Designing a minibinder against a DUF600 family protein

The target is a DUF600 family protein from Pseudomonadota, or possibly one domain of it. Its binding site is acidic and takes in a strand, a neighbouring loop and a helix bearing two phenylalanines.

Target sequence: MVTQDFDLLKQIFELIDSGIVGGYDSFIYEVEVGIGCMEAELTVKKNGVESTDAETDFDSFLIFDLVEQLKENAVRRGEGWHSFVMSYHQGESVKTKFKH

Starting minibinder, 91 residues: GILKKLLKRLFANDSAREFIEEITEEEYEALLELLESYAGEVEPGQEVDVEEYYKELARMSGRTLKRKIFKIGLRKKDGKYYALVIFRPIQ

In silico complex, binder last:
């Protein structure tokens, strides 16, 4: 159990949740983390329609900073994941996955 | 120059929705000057809406883009410099 990551994950969720302008039924947010770079994709499903181009107004610098902090925590623990995935269906639990 | 090479590198990733990449101080200063010509004073961490300039940006980069450049941002952190690029579909 990684208590130090909980607040970071909560903040990331809150930014995405509030930042999908048109709303959503579910989303998948994935960040690939490399040396000196990070790249993100967001998949939003609404009313049976899936899009990777949904309009958002969240602060991208802030989300990337939070993901970087997650990575720094993981490195400090001796972990080496390079991909972070957050998924959420309205009315269910937030799910996270880290790919090594 | 420096700006053209930087834009060519940054816009190579035009299939991504958004990304952040470390750049040099010299690259940072060149891109800052460009963004300020569009938007006036630009602060570190500001996401500058460049949607109306994306054809000019593409031309400067020498690339034909799959997506338009929507926003560009600049950031300093821990002695390092970063550029953020956000793409959107061409309508």

The binder's first strand pairs backbone to backbone with target Gly36, Met38 and Ala40. Binder Ile20 and Leu84 cover target Phe61 and Phe64, while binder Arg17 reaches the target loop around Thr52 to Thr56. All structures and outcomes here are computed predictions, with none measured in the lab. Each variant is compared with the reference, meaning the best design so far, and substitutions are always in the binder.

1. Predicted status of lysine in place of Arg17 with tryptophan in place of Ile20: affinity greatly diminished versus the starting design. Both lie in the first strand. Lys17 pairs with the backbone of target Ala40 but lacks arginine's hydrogen bonds to target Thr52, Ala54 and Thr56. Trp20 keeps isoleucine's hydrophobic partners and spreads onto target Gly36 and Cys37. Either substitution could be responsible, and neither is kept.

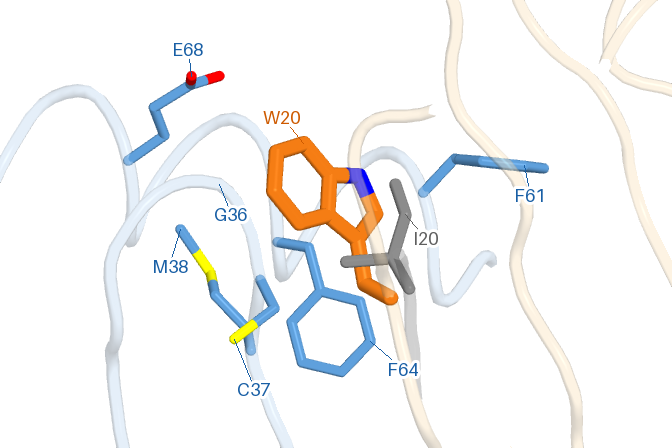
Tryptophan in place of Ile20, with the old side chain gray, the new one orange and target residues, including Met38, Phe61 and Phe64, blue. Only one of the repeated predictions is pictured each time, with dashes for its possible hydrogen bonds; some don't hold up in repeat predictions, and the text doesn't count them.

2. Once alanine is in place of Arg67, the binder is predicted to hold the target much more loosely. This loop position loses its salt bridge to target Asp53, and binder Arg17 lets go of the backbone of target Thr52 and Ala54. Arg67 stays, and may serve both to support that arrangement and to offset the site's negative charge.

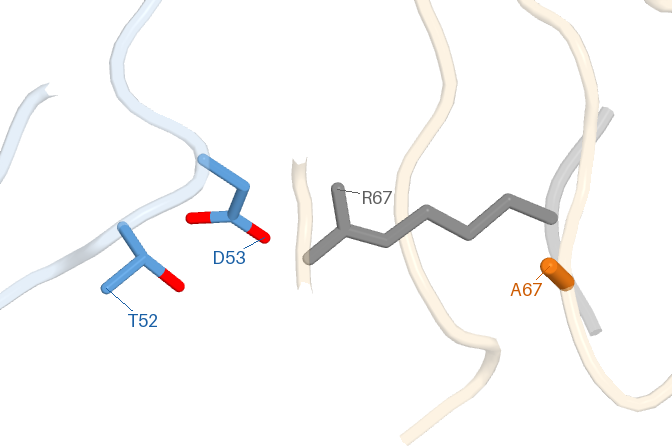
Alanine in place of Arg67, beside target Thr52 and Asp53.

3. Lysine in place of Ser15, together with glutamate in place of Arg17, is expected to weaken binding. Loop residue 15 only grazes target Glu41 in either form. Glu17 gives up arginine's hydrogen bonds and brings a negative charge near target Glu39, a plausible cause that this pair cannot isolate. Both are dropped.

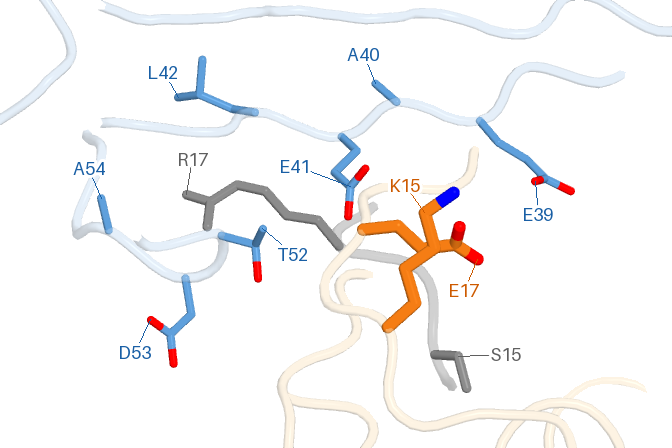
Glutamate in place of Arg17 and lysine in place of Ser15, near target Glu39, Glu41 and Asp53.

4. If asparagine is put in place of Ser15, the modelled binder binds the target better. The new side chain, like serine, hardly reaches target Glu41, so direct contact does not explain the gain. Elsewhere, binder Phe19 settles against target Cys37 and Met38, perhaps through a shift in the loop before the strand. Binder Arg67 loses its salt bridge to target Asp53, so that particular pairing looks dispensable. This variant becomes the reference.

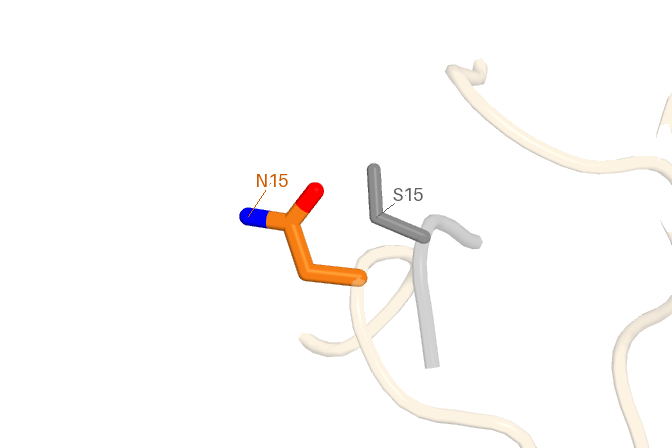
Asparagine in place of Ser15, with no target residue close enough to be drawn.

5. Predicted status of tyrosine in place of Phe70: affinity improved over the reference. In the third strand, phenylalanine has no lasting target contact, whereas tyrosine just brushes target Glu55. Binder Ile20 also gains packing against target Ser60. A hydroxyl may suit the polar surroundings, though so light a contact is thin evidence. Tyr70 is carried forward with Asn15.

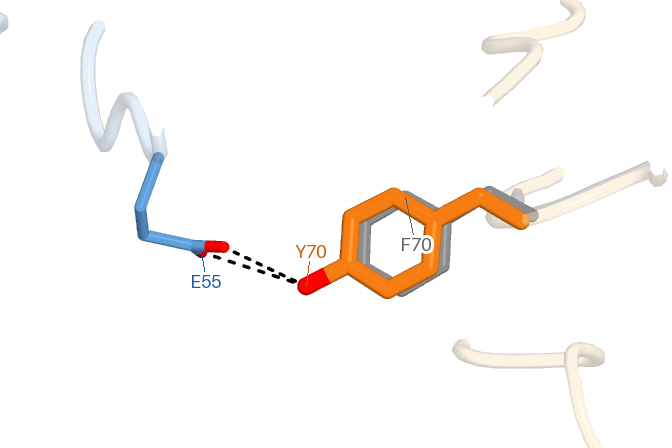
Tyrosine in place of Phe70, beside target Glu55.

6. Once alanine is in place of Arg75 and glycine in place of Pro89, the binder is predicted to bind about as before. Ala75, in the third strand, loses the salt bridge to target Asp65 but still rests on target Phe61. Loop residue Gly89 trades packing on target Asp53 for a backbone hydrogen bond to it. The effects may be small or may cancel, and the reference stands.

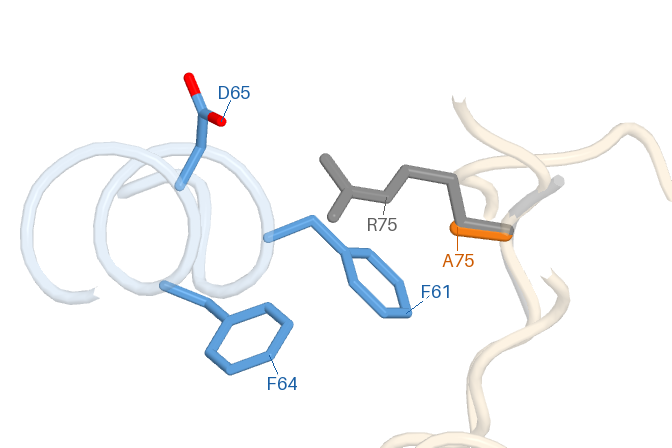
Alanine in place of Arg75, facing target Phe61, Phe64 and Asp65.

7. Valine in place of Ile20 is expected to weaken binding. Valine preserves the strand pairing and lies against target Met38 and Phe64, but no longer reaches target Ser60 or Phe61. Binder Tyr82 also comes off target Phe64. Isoleucine's extra carbon seems to help fill the space against the target helix, so Ile20 remains.

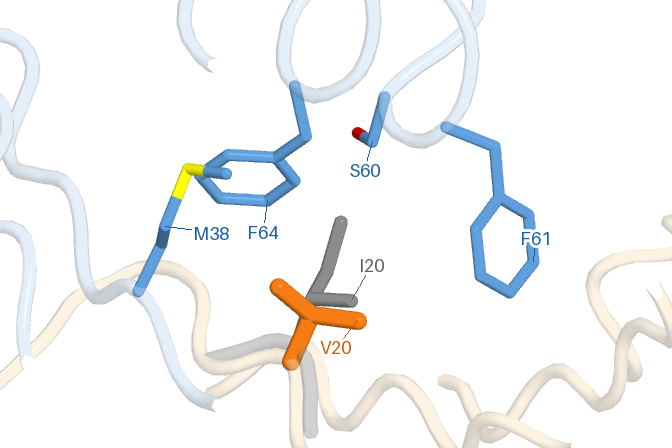
Valine in place of Ile20, among target Met38, Ser60, Phe61 and Phe64.

8. If tryptophan goes in place of Gly45, predicted binding is worse. Glycine, in the second strand, sits at the fringe of target Phe61, and the large ring finds no stable target contact. The contacts offer little explanation, although a side chain here might disturb the binder's own backbone. Glycine is retained.

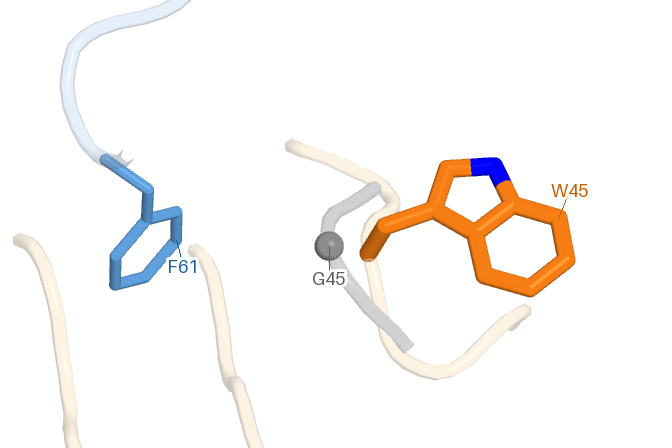
Tryptophan in place of Gly45, with target Phe61.

9. Predicted status of alanine in place of Pro89: affinity roughly retained from the reference. Proline's packing against target Asp53 gives way to a backbone hydrogen bond, as it does with glycine. Replacing proline frees a backbone NH, which may make the exchange an even one. The reference is unchanged.

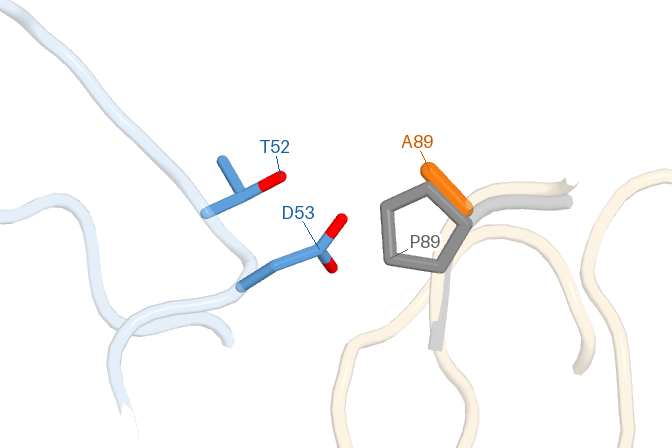
Alanine in place of Pro89, next to target Thr52 and Asp53.

10. With glutamine in place of Leu84, the modelled binder holds the target much as before. This fourth-strand residue leaves target Ser60 but stays against target Phe61, which binder Tyr82 now also contacts. Binder Arg75 switches its salt bridge from target Asp65 to Asp59. The neighbours apparently accommodate a polar side chain, but it is not carried forward.

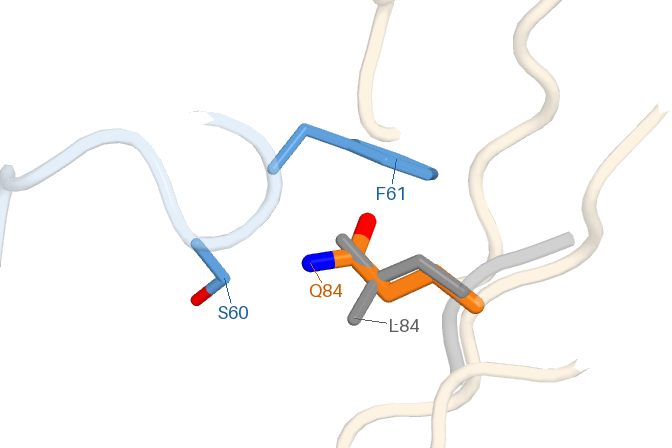
Glutamine in place of Leu84, beside target Ser60 and Phe61.

11. Asparagine in place of Lys77, combined with proline in place of Arg88, is expected to weaken binding sharply. Lys77 in the third strand forms a salt bridge with target Asp65, while Arg88 in the fourth bridges to target Glu55 and leans on target Asp53. Neither replacement keeps a steady contact. Lost charge pairing could explain this, as could proline distorting the strand. Both are discarded.

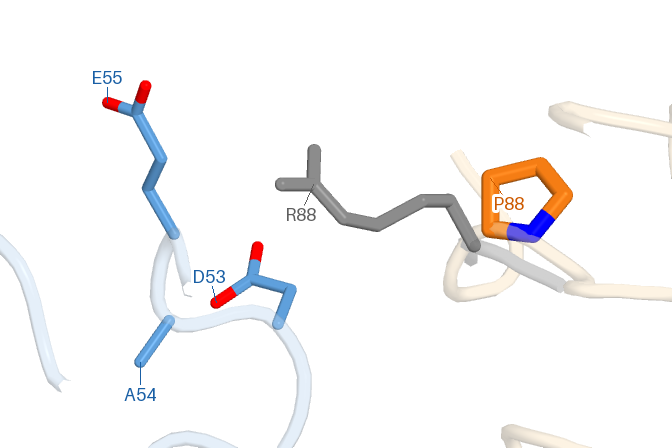
Proline in place of Arg88, with target Asp53, Ala54 and Glu55.

12. If serine is put in place of Arg17, the binder is predicted to bind about equally well. Serine is too short to reach the target loop, but it hydrogen bonds to target Glu41 and the backbone of target Leu42. These nearer bonds appear to compensate in this background. The reference keeps arginine.

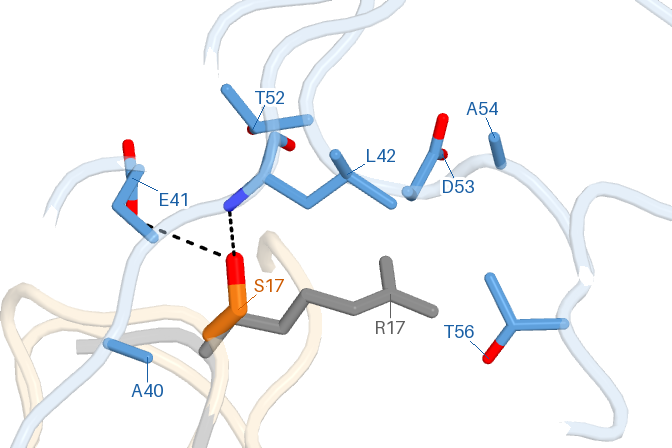
Serine in place of Arg17, with target Glu41, Leu42, Thr52, Ala54 and Thr56.

13. Predicted status of leucine in place of Arg17: affinity greatly diminished versus the reference. The backbone still pairs with target Ala40, but leucine's side chain can make neither arginine's hydrogen bonds to the target loop nor serine's to the target strand. As a lone substitution, it suggests that this position needs a polar, hydrogen-bonding side chain. Leucine is rejected.

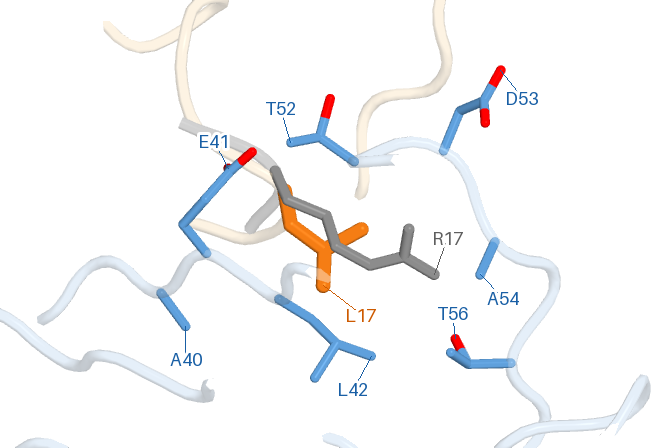
Leucine in place of Arg17, with target Ala40, Glu41, Ala54 and Thr56.

14. Once isoleucine is in place of Glu18 and methionine in place of Gly45, computed binding is looser. Ile18 keeps the first strand paired with target Ala40, but merely rests against target Ser60 where glutamate makes a hydrogen bond. Met45, like tryptophan earlier, finds no steady partner. Since replacing Gly45 alone can be costly, the lost bond cannot be singled out. Neither is kept.

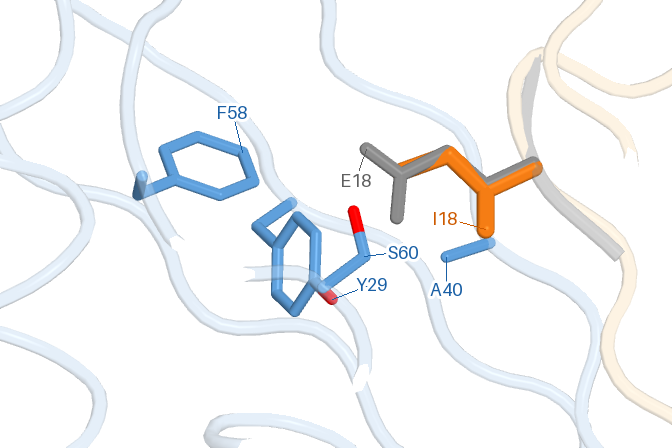
Isoleucine in place of Glu18, near target Tyr29, Ala40, Phe58 and Ser60.

15. Methionine in place of Leu74, with serine in place of Arg75, is expected to leave binding about as is. In the third strand, residue 74 skims target Phe61 either way, and Ser75 stays against that ring without the salt bridge to target Asp65. As in the Ala75 variant, this bridge seems expendable. The reference stands.

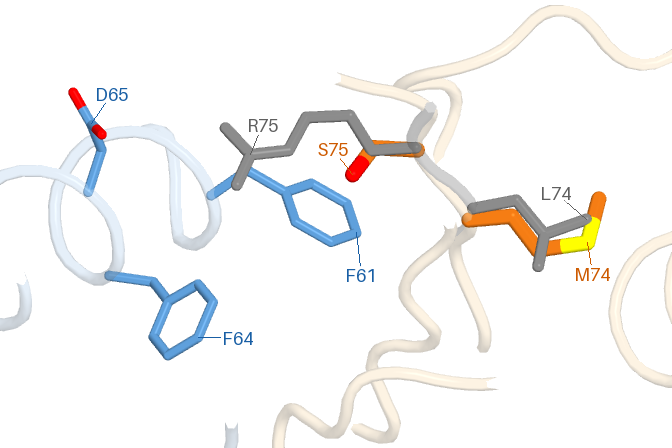
Serine in place of Arg75 and methionine in place of Leu74, with target Phe61, Phe64 and Asp65.

16. If lysine goes in place of Ala16 and glutamine in place of Arg88, the modelled binder does about equally well. Loop residue 16 exchanges packing on target Glu39 for glancing contacts around target Glu32, Glu39 and Glu41. Gln88 loses the salt bridge to target Glu55 and the packing on target Asp53. Either Arg88 matters little or the lysine's charge makes up for it. Neither substitution is taken forward.

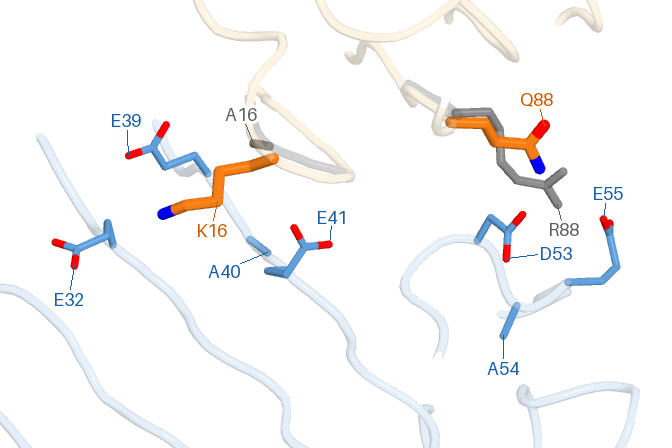
Lysine in place of Ala16 and glutamine in place of Arg88, with target Glu32, Glu39, Glu41, Asp53 and Glu55.

17. Predicted status of glutamate in place of Arg17 with phenylalanine in place of Glu22: affinity far below the reference. Phe22 keeps the same first-strand contacts with target Gly36. Glu17 bonds to the backbone of target Leu42 but loses both the target loop and the pairing with target Ala40, and binder Arg67 parts from target Glu41. An acid amid acids is the likelier cause, though it is not isolated. Both are dropped.

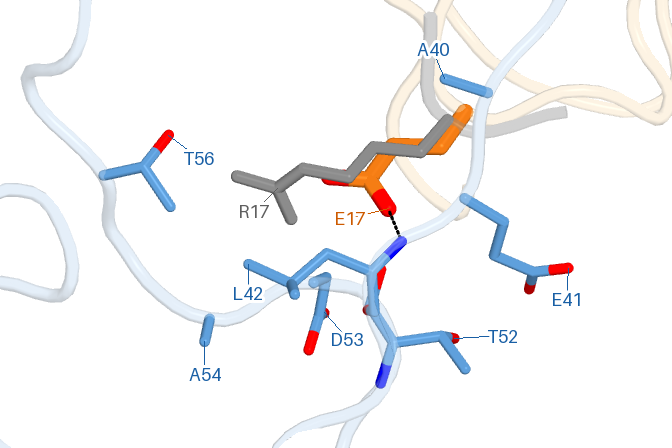
Glutamate in place of Arg17, with target Ala40, Glu41, Leu42 and Asp53.

18. Once histidine is in place of Asn13 and valine in place of Ala16, the binder is predicted to bind more tightly. His13, in the first helix, hydrogen bonds to target Glu39, which asparagine scarcely reaches in the reference. Val16 lies against the same glutamate as alanine does, with more nonpolar surface. Either or both may help, even as binder Arg17 loses its bond to target Thr52. This variant becomes the reference.

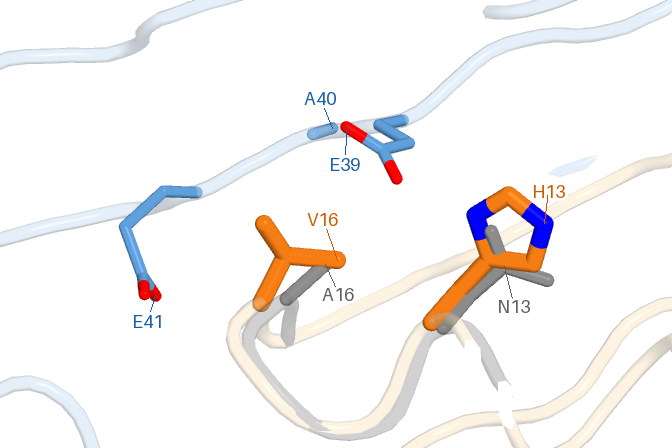
Valine in place of Ala16 and histidine in place of Asn13, beside target Glu39, Ala40 and Glu41.

19. Serine in place of Arg17, now alongside His13 and Val16, is expected to weaken binding. Serine again swaps the target loop for bonds to target Glu41 and Leu42. This time packing shifts elsewhere too, with binder Phe19 leaving target Met38, binder Ile20 leaving target Ser60 and binder Tyr82 leaving target Phe64. Tolerance of serine therefore seems to depend on its neighbours, and arginine stays.

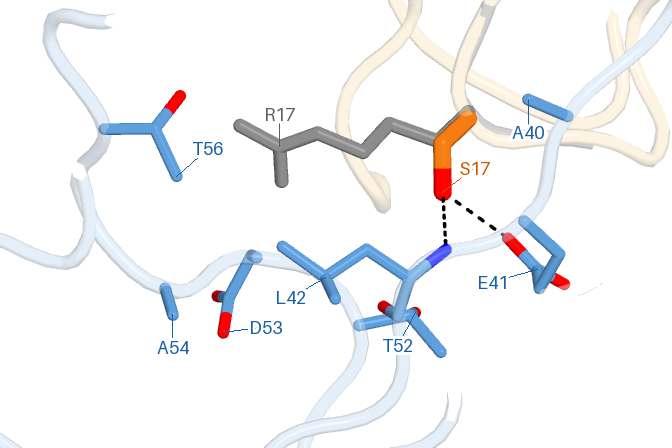
Serine in place of Arg17, with target Ala40, Glu41, Leu42, Ala54 and Thr56.

The best design overall is variant 18, which carries His13, Asn15, Val16 and Tyr70. It is predicted to bind far better than the starting design, and its interface is modelled with confidence.

Final sequence: GILKKLLKRLFAHDNVREFIEEITEEEYEALLELLESYAGEVEPGQEVDVEEYYKELARMSGRTLKRKIYKIGLRKKDGKYYALVIFRPIQ

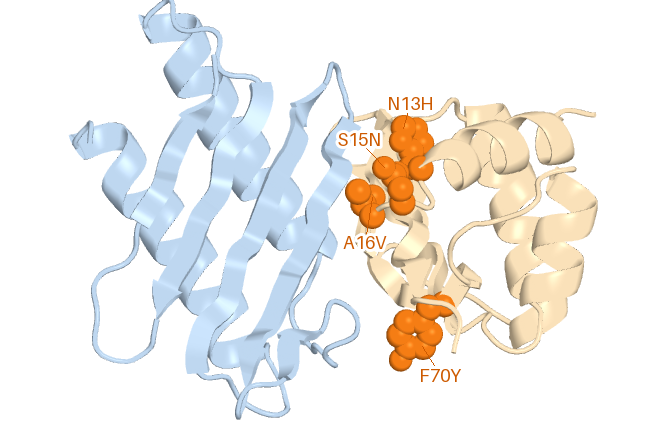
The final complex, with the target pale blue, the binder pale orange and the side chains that differ from the start shown as orange spheres.

Taken together, the predictions favour a binder whose residues 17 to 22 pair as a strand with target Gly36 to Ala40. Binder position 17 does best with arginine, which hydrogen bonds into the target loop, and position 20 with isoleucine, which fits against target Ser60, Phe61 and Phe64. Histidine at 13 and valine at 16 are favoured as a pair around target Glu39. Asparagine at 15 and tyrosine at 70 each help despite little direct contact.

Around this core, the predictions favour keeping binder Arg67 near the target's acids, and possibly Lys77, which is only changed as part of a pair. Binder positions 75, 84 and 89 are more forgiving. The things to avoid are leucine or an acid at 17, the shorter valine at 20, bulk in place of Gly45, and asparagine at 77 combined with proline at 88.